Target, a CENP-V/GFA domain-containing protein from Alphaproteobacteria: MTVEEIHKGGCACGEVRYETKGEPQVHAVCHCRYCQLRTGSAFGMGAYFSADKVEFNSGEQTQFKYETVSGNKVTTSFCKKCGSTTNWSIESKMMAGMTAIAVGTFDPPTFWFKVTREIFCRSKAEFIENDIENKFETSASYKPIHKDEPRKTVV

Starting design, a 63-residue minibinder: GPSPAARRRHREFSAMIERKVARGEMTPYQLMQYFVFDVGDLFDDDQIVAIRARLNELIEASQ

This is the structural model for those sequences.
């Protein structure tokens, strides 16, 4: 049994600060449109922890709620002052009780765990090449209840 | 209720989890990742809750 490592992070302006204990239970690089839109970047990168392994020590956050094409309700949290998205949660049985950390907000070494999965590669930007072992066109839990993802094909 | 085949699938998956952890072949973290991304859609909501609960117990025991 190893002692649980503590990793720290926060927003760009330093107001929001958090700590995590142990390894992520789930992690992925996600190329889906929701992740592209919410980050303003080519992909999202989340590390999911049991909520009791994440502590927010300071800083005021605000939230934005949306529903995925699969009907999952997502609550994103970001620094009220600078707008950095630090964490989110997904209302589903699969992800119940987990808090996702936006991996890029960890203090150095920011990418301290090995990334082994990328999902929704059907939407992956052409310039991205990586050595991630497990690549998926969508995901095992992708069950759309709507025809289209928002702004998937038209700008 | 779940079909006999669905109950059998749940029992077999649970037994696989216990076996892999006991033999040191996969960590509880690796099994959680596998469940969520690779096979979780094969199970109904009640089965997902039960499997998640057991994997969380195994993760806690591994620390």
């Amino acid at each position: 049994m190893t002692v649980e490592e503590i990793h720290k992070g926060g927003c760009a302006c330093g107001e929001v600060r958090y700590e995590t204990k142990g390894e992520p239970q789930v992690h992925a690089v996600c190329h889906c449109r929701y992740c592209q839109l919410r980050t303003g970047s080519a992909f999202g990168m989340g590390a999911y922890f049991s909520a009791d392994k994440v502590e927010f020590n300071s800083g005021e956050q605000t939230q934005f709620k949306y529903e995925t094409v699969s009907g999952n309700k997502v609550t994103t949290s970001f620094c009220k002052k600078c707008g950095s998205t630090t964490n989110w949660s997904i209302e589903s049985k699969m992800m119940a009780g987990m808090t996702a950390i936006a991996v890029g907000t960890f203090d150095p070494p920011t990418f301290w765990f090995k990334v082994t999965r990328e999902i929704f590669c059907r939407s992956k930007a052409e310039f991205i090449e990586n050595d991630i072992e497990n690549k998926f066109e969508t995901s095992a839990s992708y069950k759309p209840i709507h025809k289209d993802e928002p702004r998937k094909t038209v700008v | 209720g779940p079909s006999p085949a669905a109950r059998r699938r749940h029992r077999e998956f649970s037994a696989m989890i216990e076996r892999k952890v006991a033999r040191g072949e996969m960590t509880p973290y690796q099994l959680m990742q596998y469940f969520v991304f690779d096979v979780g859609d094969l199970f109904d909501d009640d089965q997902i809750v039960a499997i998640r609960a057991r994997l969380n117990e195994l993760i806690e025991a591994s620390q």

The site combines a strand carrying target residues Q25 to A28, neighboring strand residues such as R117, I119 and F136, and loops around K93 to A96 and A140. The binder meets it with its second and third helices. All structures here are computed, and every gain, loss or neutral effect is likewise an estimate, with nothing measured.

Each trial alters the parent sequence, meaning the best design so far. Changes always refer to binder residues.

## Trial 1: G40A

With G40A in helix 2, the modelled interface improves. Glycine only grazes the target's M94, whereas alanine rests against target A140. Nearby contacts shift too: binder Q33 trades target R117 for H27, and binder D41 loses a backbone hydrogen bond to target K143. The added methyl probably helps by filling space and favoring a helical backbone. A40 joins the parent sequence.

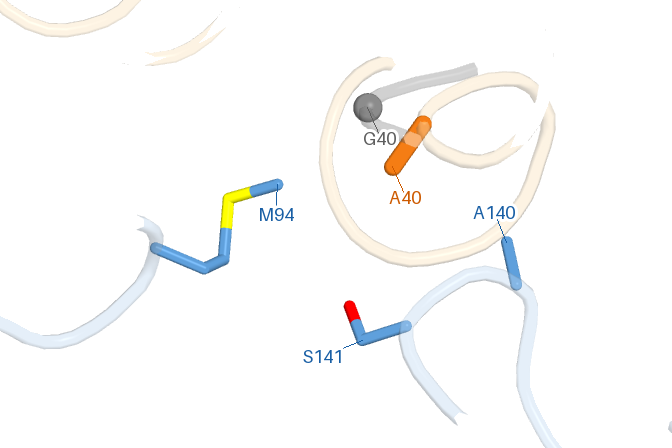
G40A beside target M94, A140 and S141, with the old residue in gray, the new one in orange and the target's residues in blue. Dashes in these pictures mark polar contacts in a single prediction; the description keeps to bonds found in a majority of the models.

## Trial 2: F37K

The modelled interface deteriorates sharply with F37K. The phenylalanine, in helix 2, lies against target V26, H27, A28, R117, I119 and F136. Lysine keeps only V26 and R117. A slim, charged chain is probably a poor substitute for a broad ring on this largely nonpolar patch, particularly beside a positive arginine. F37 stays.

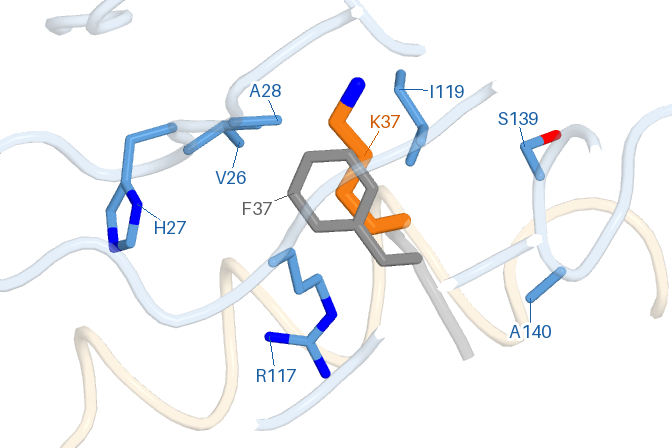
F37K with target V26, H27, A28, R117 and I119.

## Trial 3: Q33F, F37L, N56R and E60R

Combining Q33F and F37L in helix 2 with N56R and E60R in helix 3 makes the modelled interface deteriorate severely. The binder cannot be placed reliably, so only the old contacts offer clues. Q33 hydrogen-bonds to the backbone of target H27, N56 hydrogen-bonds to target Q25, and E60 forms a salt bridge with target K53. This variant replaces those polar groups and the F37 ring at once, so no single change can be blamed. None is kept.

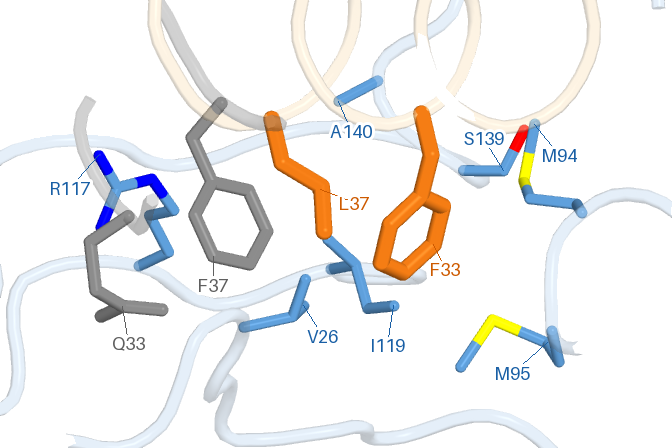
F37L and Q33F near target V26, M94, R117 and I119.

## Trial 4: Q33L, V36I, R52H and E60V

Q33L, V36I, R52H and E60V also bring a large deterioration in the modelled interface, and the binder's position is uncertain. In the parent sequence, V36 sits against target V26 and M94, while R52, in helix 3, hydrogen-bonds to the backbone of target M94 and A96. Histidine may be too short to reach that loop, and leucine and valine cannot supply the polar side-chain contacts of Q33 and E60. These remain possibilities, and the set is dropped.

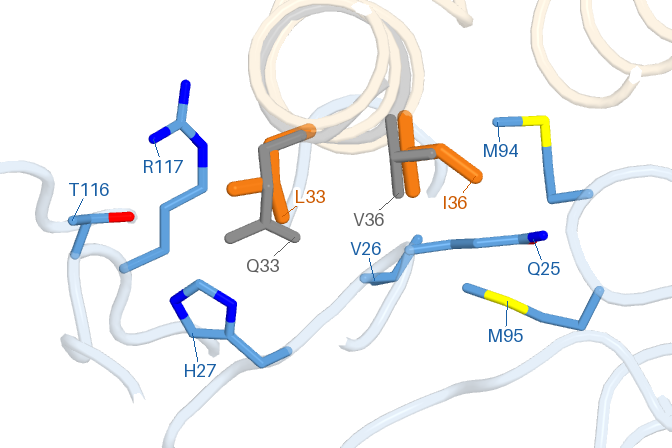
Q33L and V36I near target Q25, V26, H27 and M94.

## Trial 5: A40L, D41N, R52K and Q63N

The modelled interface improves when A40L, D41N, R52K and Q63N arrive together. Leucine reaches target M94 and S141, where alanine touched A140. N41 stays against target A140, and K52 preserves arginine's hydrogen bonds to the backbone of target M94 and A96. At the binder's tail, N63 adds a hydrogen bond to target E4, although binder E60 now lies near that same negative residue.

Fuller nonpolar contact and the new hydrogen bond are both plausible contributors, but their effects cannot be separated. The whole set carries forward.

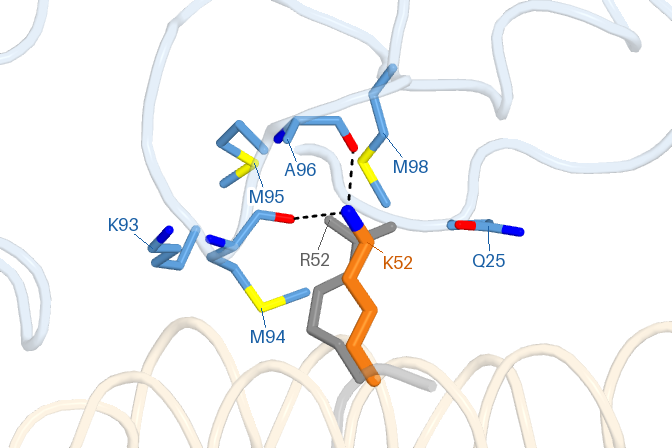
R52K with target Q25, K93, M94, M95, A96 and M98.

## Trial 6: I59M

I59M, late in helix 3, leaves the modelled interface essentially unchanged. Methionine lies against target Q25 just as isoleucine does. Elsewhere, binder M32 picks up target M94 and binder E60 is no longer close to target E4, with no net benefit. The flexible chain appears to do the same job, and the parent sequence retains I59.

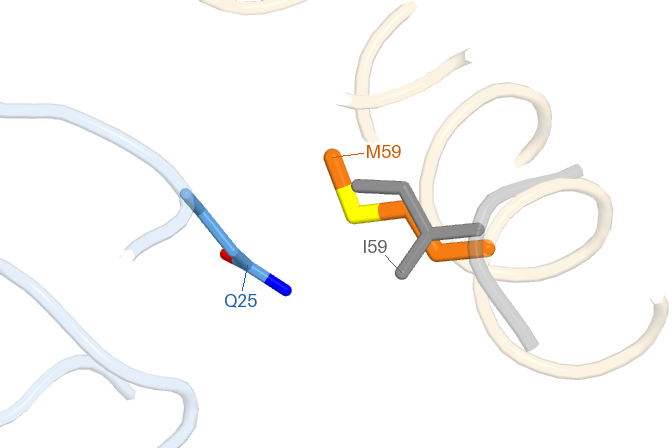
I59M beside target Q25.

## Trial 7: L40R

Under L40R, the modelled interface deteriorates. Arginine keeps leucine's contacts with target M94 and S141 and even adds a hydrogen bond to S141, so the contacts alone do not explain the decline. One possibility is that confining a long, charged side chain beside methionine costs more than the bond returns. L40 remains.

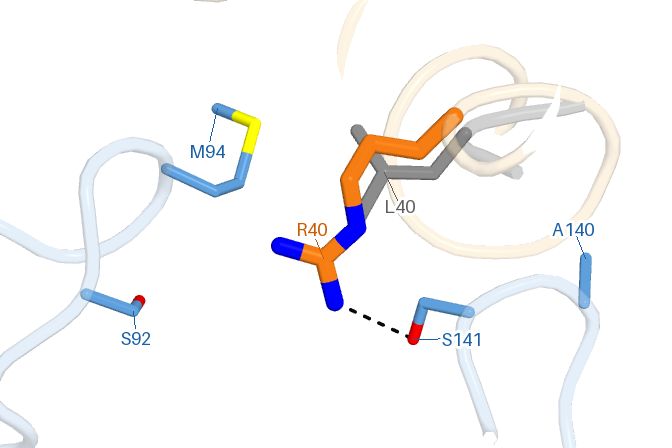
L40R with target S92, M94, A140 and S141.

## Trial 8: H10L, V36F, L40S and N41D

This trial pairs H10L in helix 1 with V36F, L40S and N41D in helix 2, and the modelled interface deteriorates. Position 10 has no consistent target contact either way. F36 adds target M95 to valine's V26 and M94, and D41 still meets target A140, but S40 only brushes M94 and A140.

Binder Y29 also loses target P24, and binder V49 loses target K93. The bulky ring may nudge the helices while serine leaves a gap, though neither effect is isolated. The parent sequence stands.

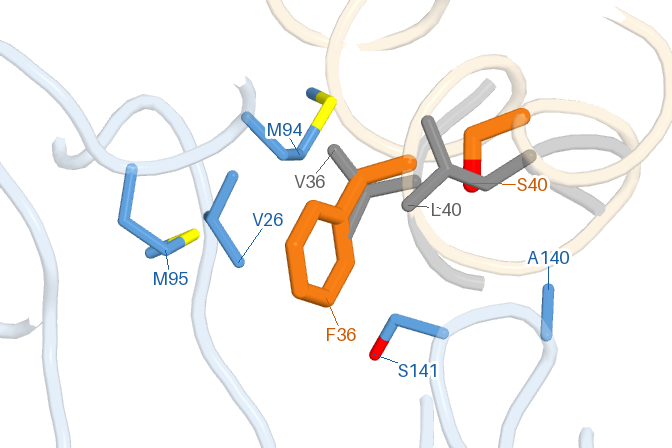
V36F and L40S with target V26, M94, M95, A140 and S141.

## Trial 9: Y29R

Y29R, near the start of helix 2, causes the modelled interface to deteriorate. Tyrosine spreads across target E23, P24 and Q25. Arginine contacts only E23, hydrogen-bonding to its backbone without forming a salt bridge. A flat ring seems to suit this stretch better than a positive charge does, despite the nearby glutamate. Y29 is kept.

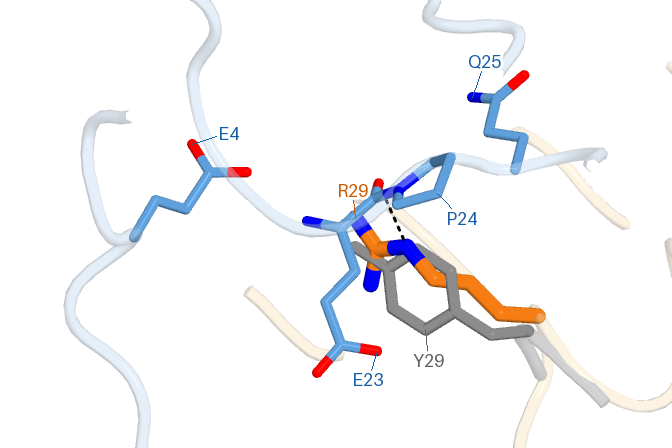
Y29R with target E4, E23, P24 and Q25.

## Trial 10: Q33L, Y34Q, F37Y and L40V

With Q33L, Y34Q, F37Y and L40V, all in helix 2, the modelled interface deteriorates greatly, and no dependable binding arrangement emerges. Leucine cannot reproduce the hydrogen bonds from Q33's side chain to target H27. Y37 would bring a hydroxyl to the largely nonpolar patch, and V40 has less reach toward target M94. Y34 only skims target R117 to begin with. Several explanations fit, and all these changes are discarded.

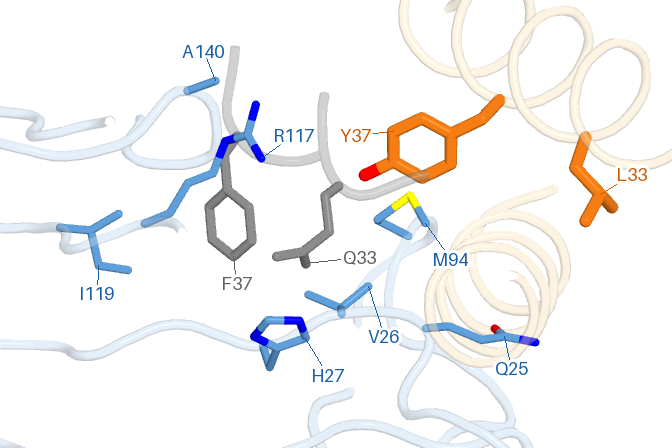
F37Y and Q33L, overlaid on the parent sequence's pose, near target V26, H27, R117 and I119.

## Trial 11: F35Y, V36T, F37L and N41G

A steep deterioration of the modelled interface follows F35Y, V36T, F37L and N41G, again leaving the binder's placement unresolved. Binder F35 and V36 both lean on target M94, and their replacements add hydroxyls beside that oily side chain. Leucine offers less surface than F37, while glycine removes the side chain by target A140 and may loosen the helix. Any of these could matter, and the parent sequence is unchanged.

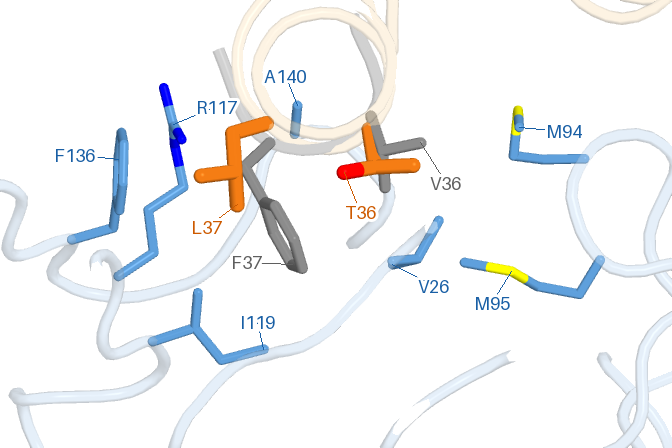
F37L and V36T, overlaid on the parent sequence's pose, near target V26, M94, I119 and F136.

## Trial 12: N56Q

N56Q lengthens a helix 3 side chain by one carbon, and the modelled interface improves. Both amides hydrogen-bond to target Q25, and binder Y29 actually loses its contact with Q25, so no new interaction accounts for the gain. Glutamine may make the bond with easier geometry, and it generally suits helices better than asparagine. Q56 enters the parent sequence.

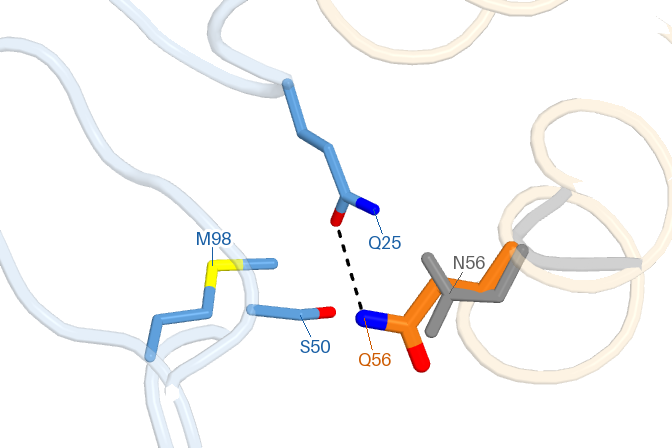
N56Q with target Q25, S50 and M98.

## Trial 13: D38A

D38A makes the modelled interface deteriorate drastically. The aspartate, next to F37 in helix 2, forms a salt bridge with target R117 and touches target F136. With alanine there, the binder has no trustworthy position on the target. Because this is a lone change, it points directly to D38, most likely through its charge pairing. D38 stays.

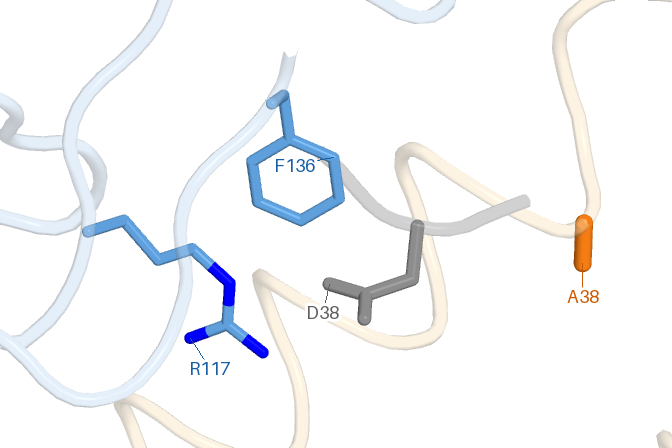
D38A, overlaid on the parent sequence's pose, with target R117 and F136.

## Trial 14: N63Y

The modelled interface holds about steady with N63Y. Tyrosine gives up the hydrogen bond to target E4 but lies across target T2, V3 and E4. Binder Y29 and K52 gain contacts as well. The extra surface may simply offset the lost bond, or contacts at a chain end may count for little. N63 is retained.

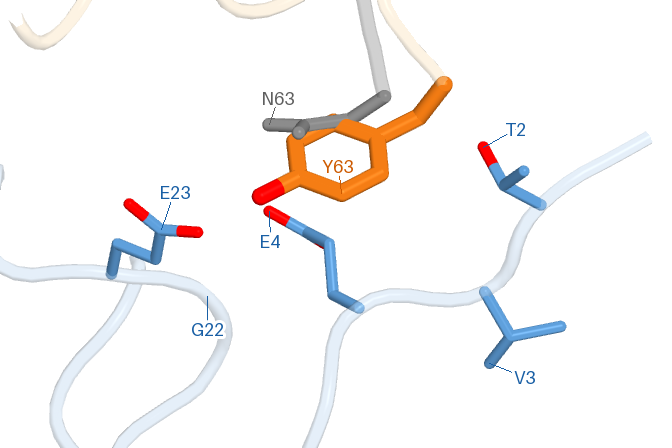
N63Y with target T2, V3, E4, G22 and E23.

## Trial 15: L40S, N41D, V49T and N63Q

When L40S, N41D, V49T and N63Q are combined, the modelled interface deteriorates. Serine again makes only glancing contact with target M94 and A140, while D41 remains against A140. In helix 3, threonine hardly reaches target K93, which valine rests against. Q63 touches target E4 without asparagine's hydrogen bond. These thinner contacts fit the decline, though their individual shares are unknown, and the set is not kept.

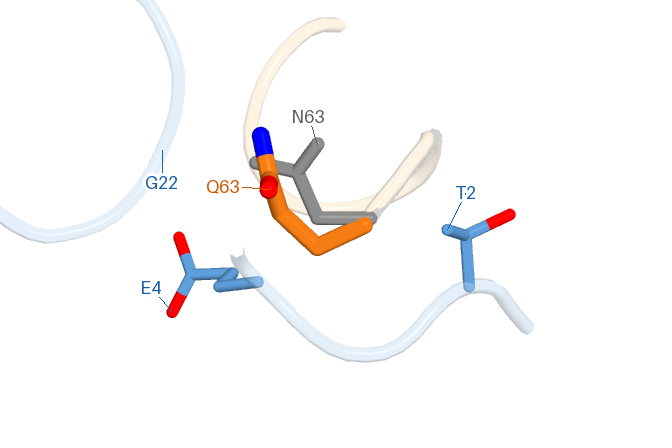
N63Q with target T2, E4 and G22.

## Trial 16: I59L

With I59L, the modelled interface deteriorates. Leucine contacts target Q25 just as isoleucine does, so the contacts leave this result unexplained. Since methionine is tolerated here, leucine's particular branching may fit less comfortably. I59 remains.

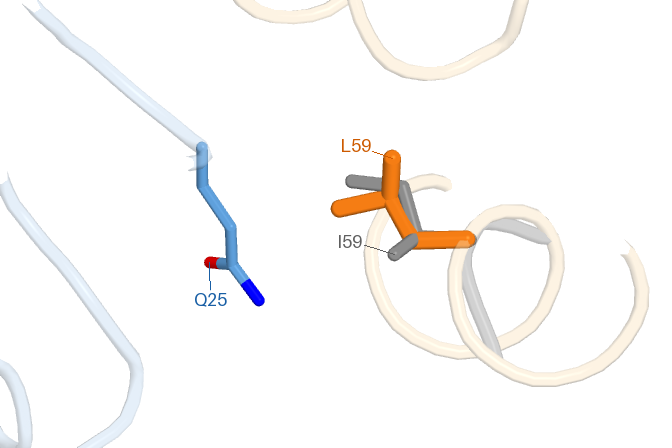
I59L beside target Q25.

## The best design

The best design comes from trial 12 and differs from the start by G40L, D41N, R52K, N56Q and Q63N. Its modelled interface is greatly improved and is predicted with confidence.

Final sequence: GPSPAARRRHREFSAMIERKVARGEMTPYQLMQYFVFDVLNLFDDDQIVAIKARLQELIEASN

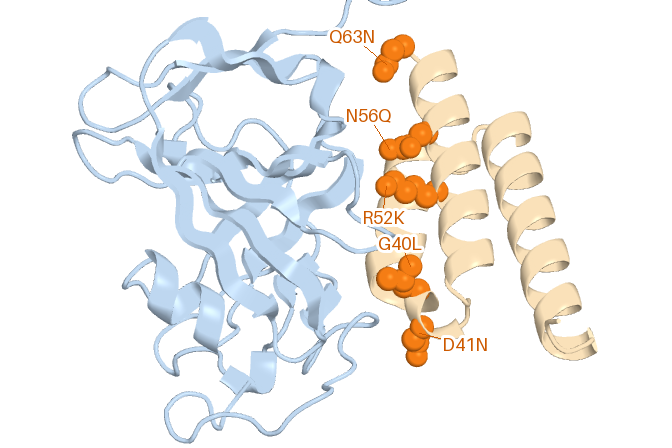
The final complex, with the target in pale blue, the binder in pale orange and the side chains that differ from the start as orange spheres.

## What this target wants

The predictions favor a helix 2 built around F37 and D38: a nonpolar ring for the patch around target V26, A28 and I119, and an acidic partner for target R117. Lysine at 37 or alanine at 38 is enough to cause a large predicted loss. Position 29 prefers tyrosine to arginine. At 40, alanine beats glycine and leucine beats arginine, suggesting a nonpolar side chain near target M94.

In the best model, binder F35, V36 and I48 also gather around target M94, and V49 rests on target K93. Binder Q33 hydrogen-bonds to target H27, K52 to the backbone of target M94 and A96, and E60 pairs with target K53. These look worth preserving, though none is tested alone.

Beside target Q25, the predictions favor glutamine over asparagine at 56, and isoleucine or methionine over leucine at 59. The tail accepts asparagine or tyrosine at 63. They discourage trading close nonpolar contact for a charged side chain, even when it brings a new hydrogen bond.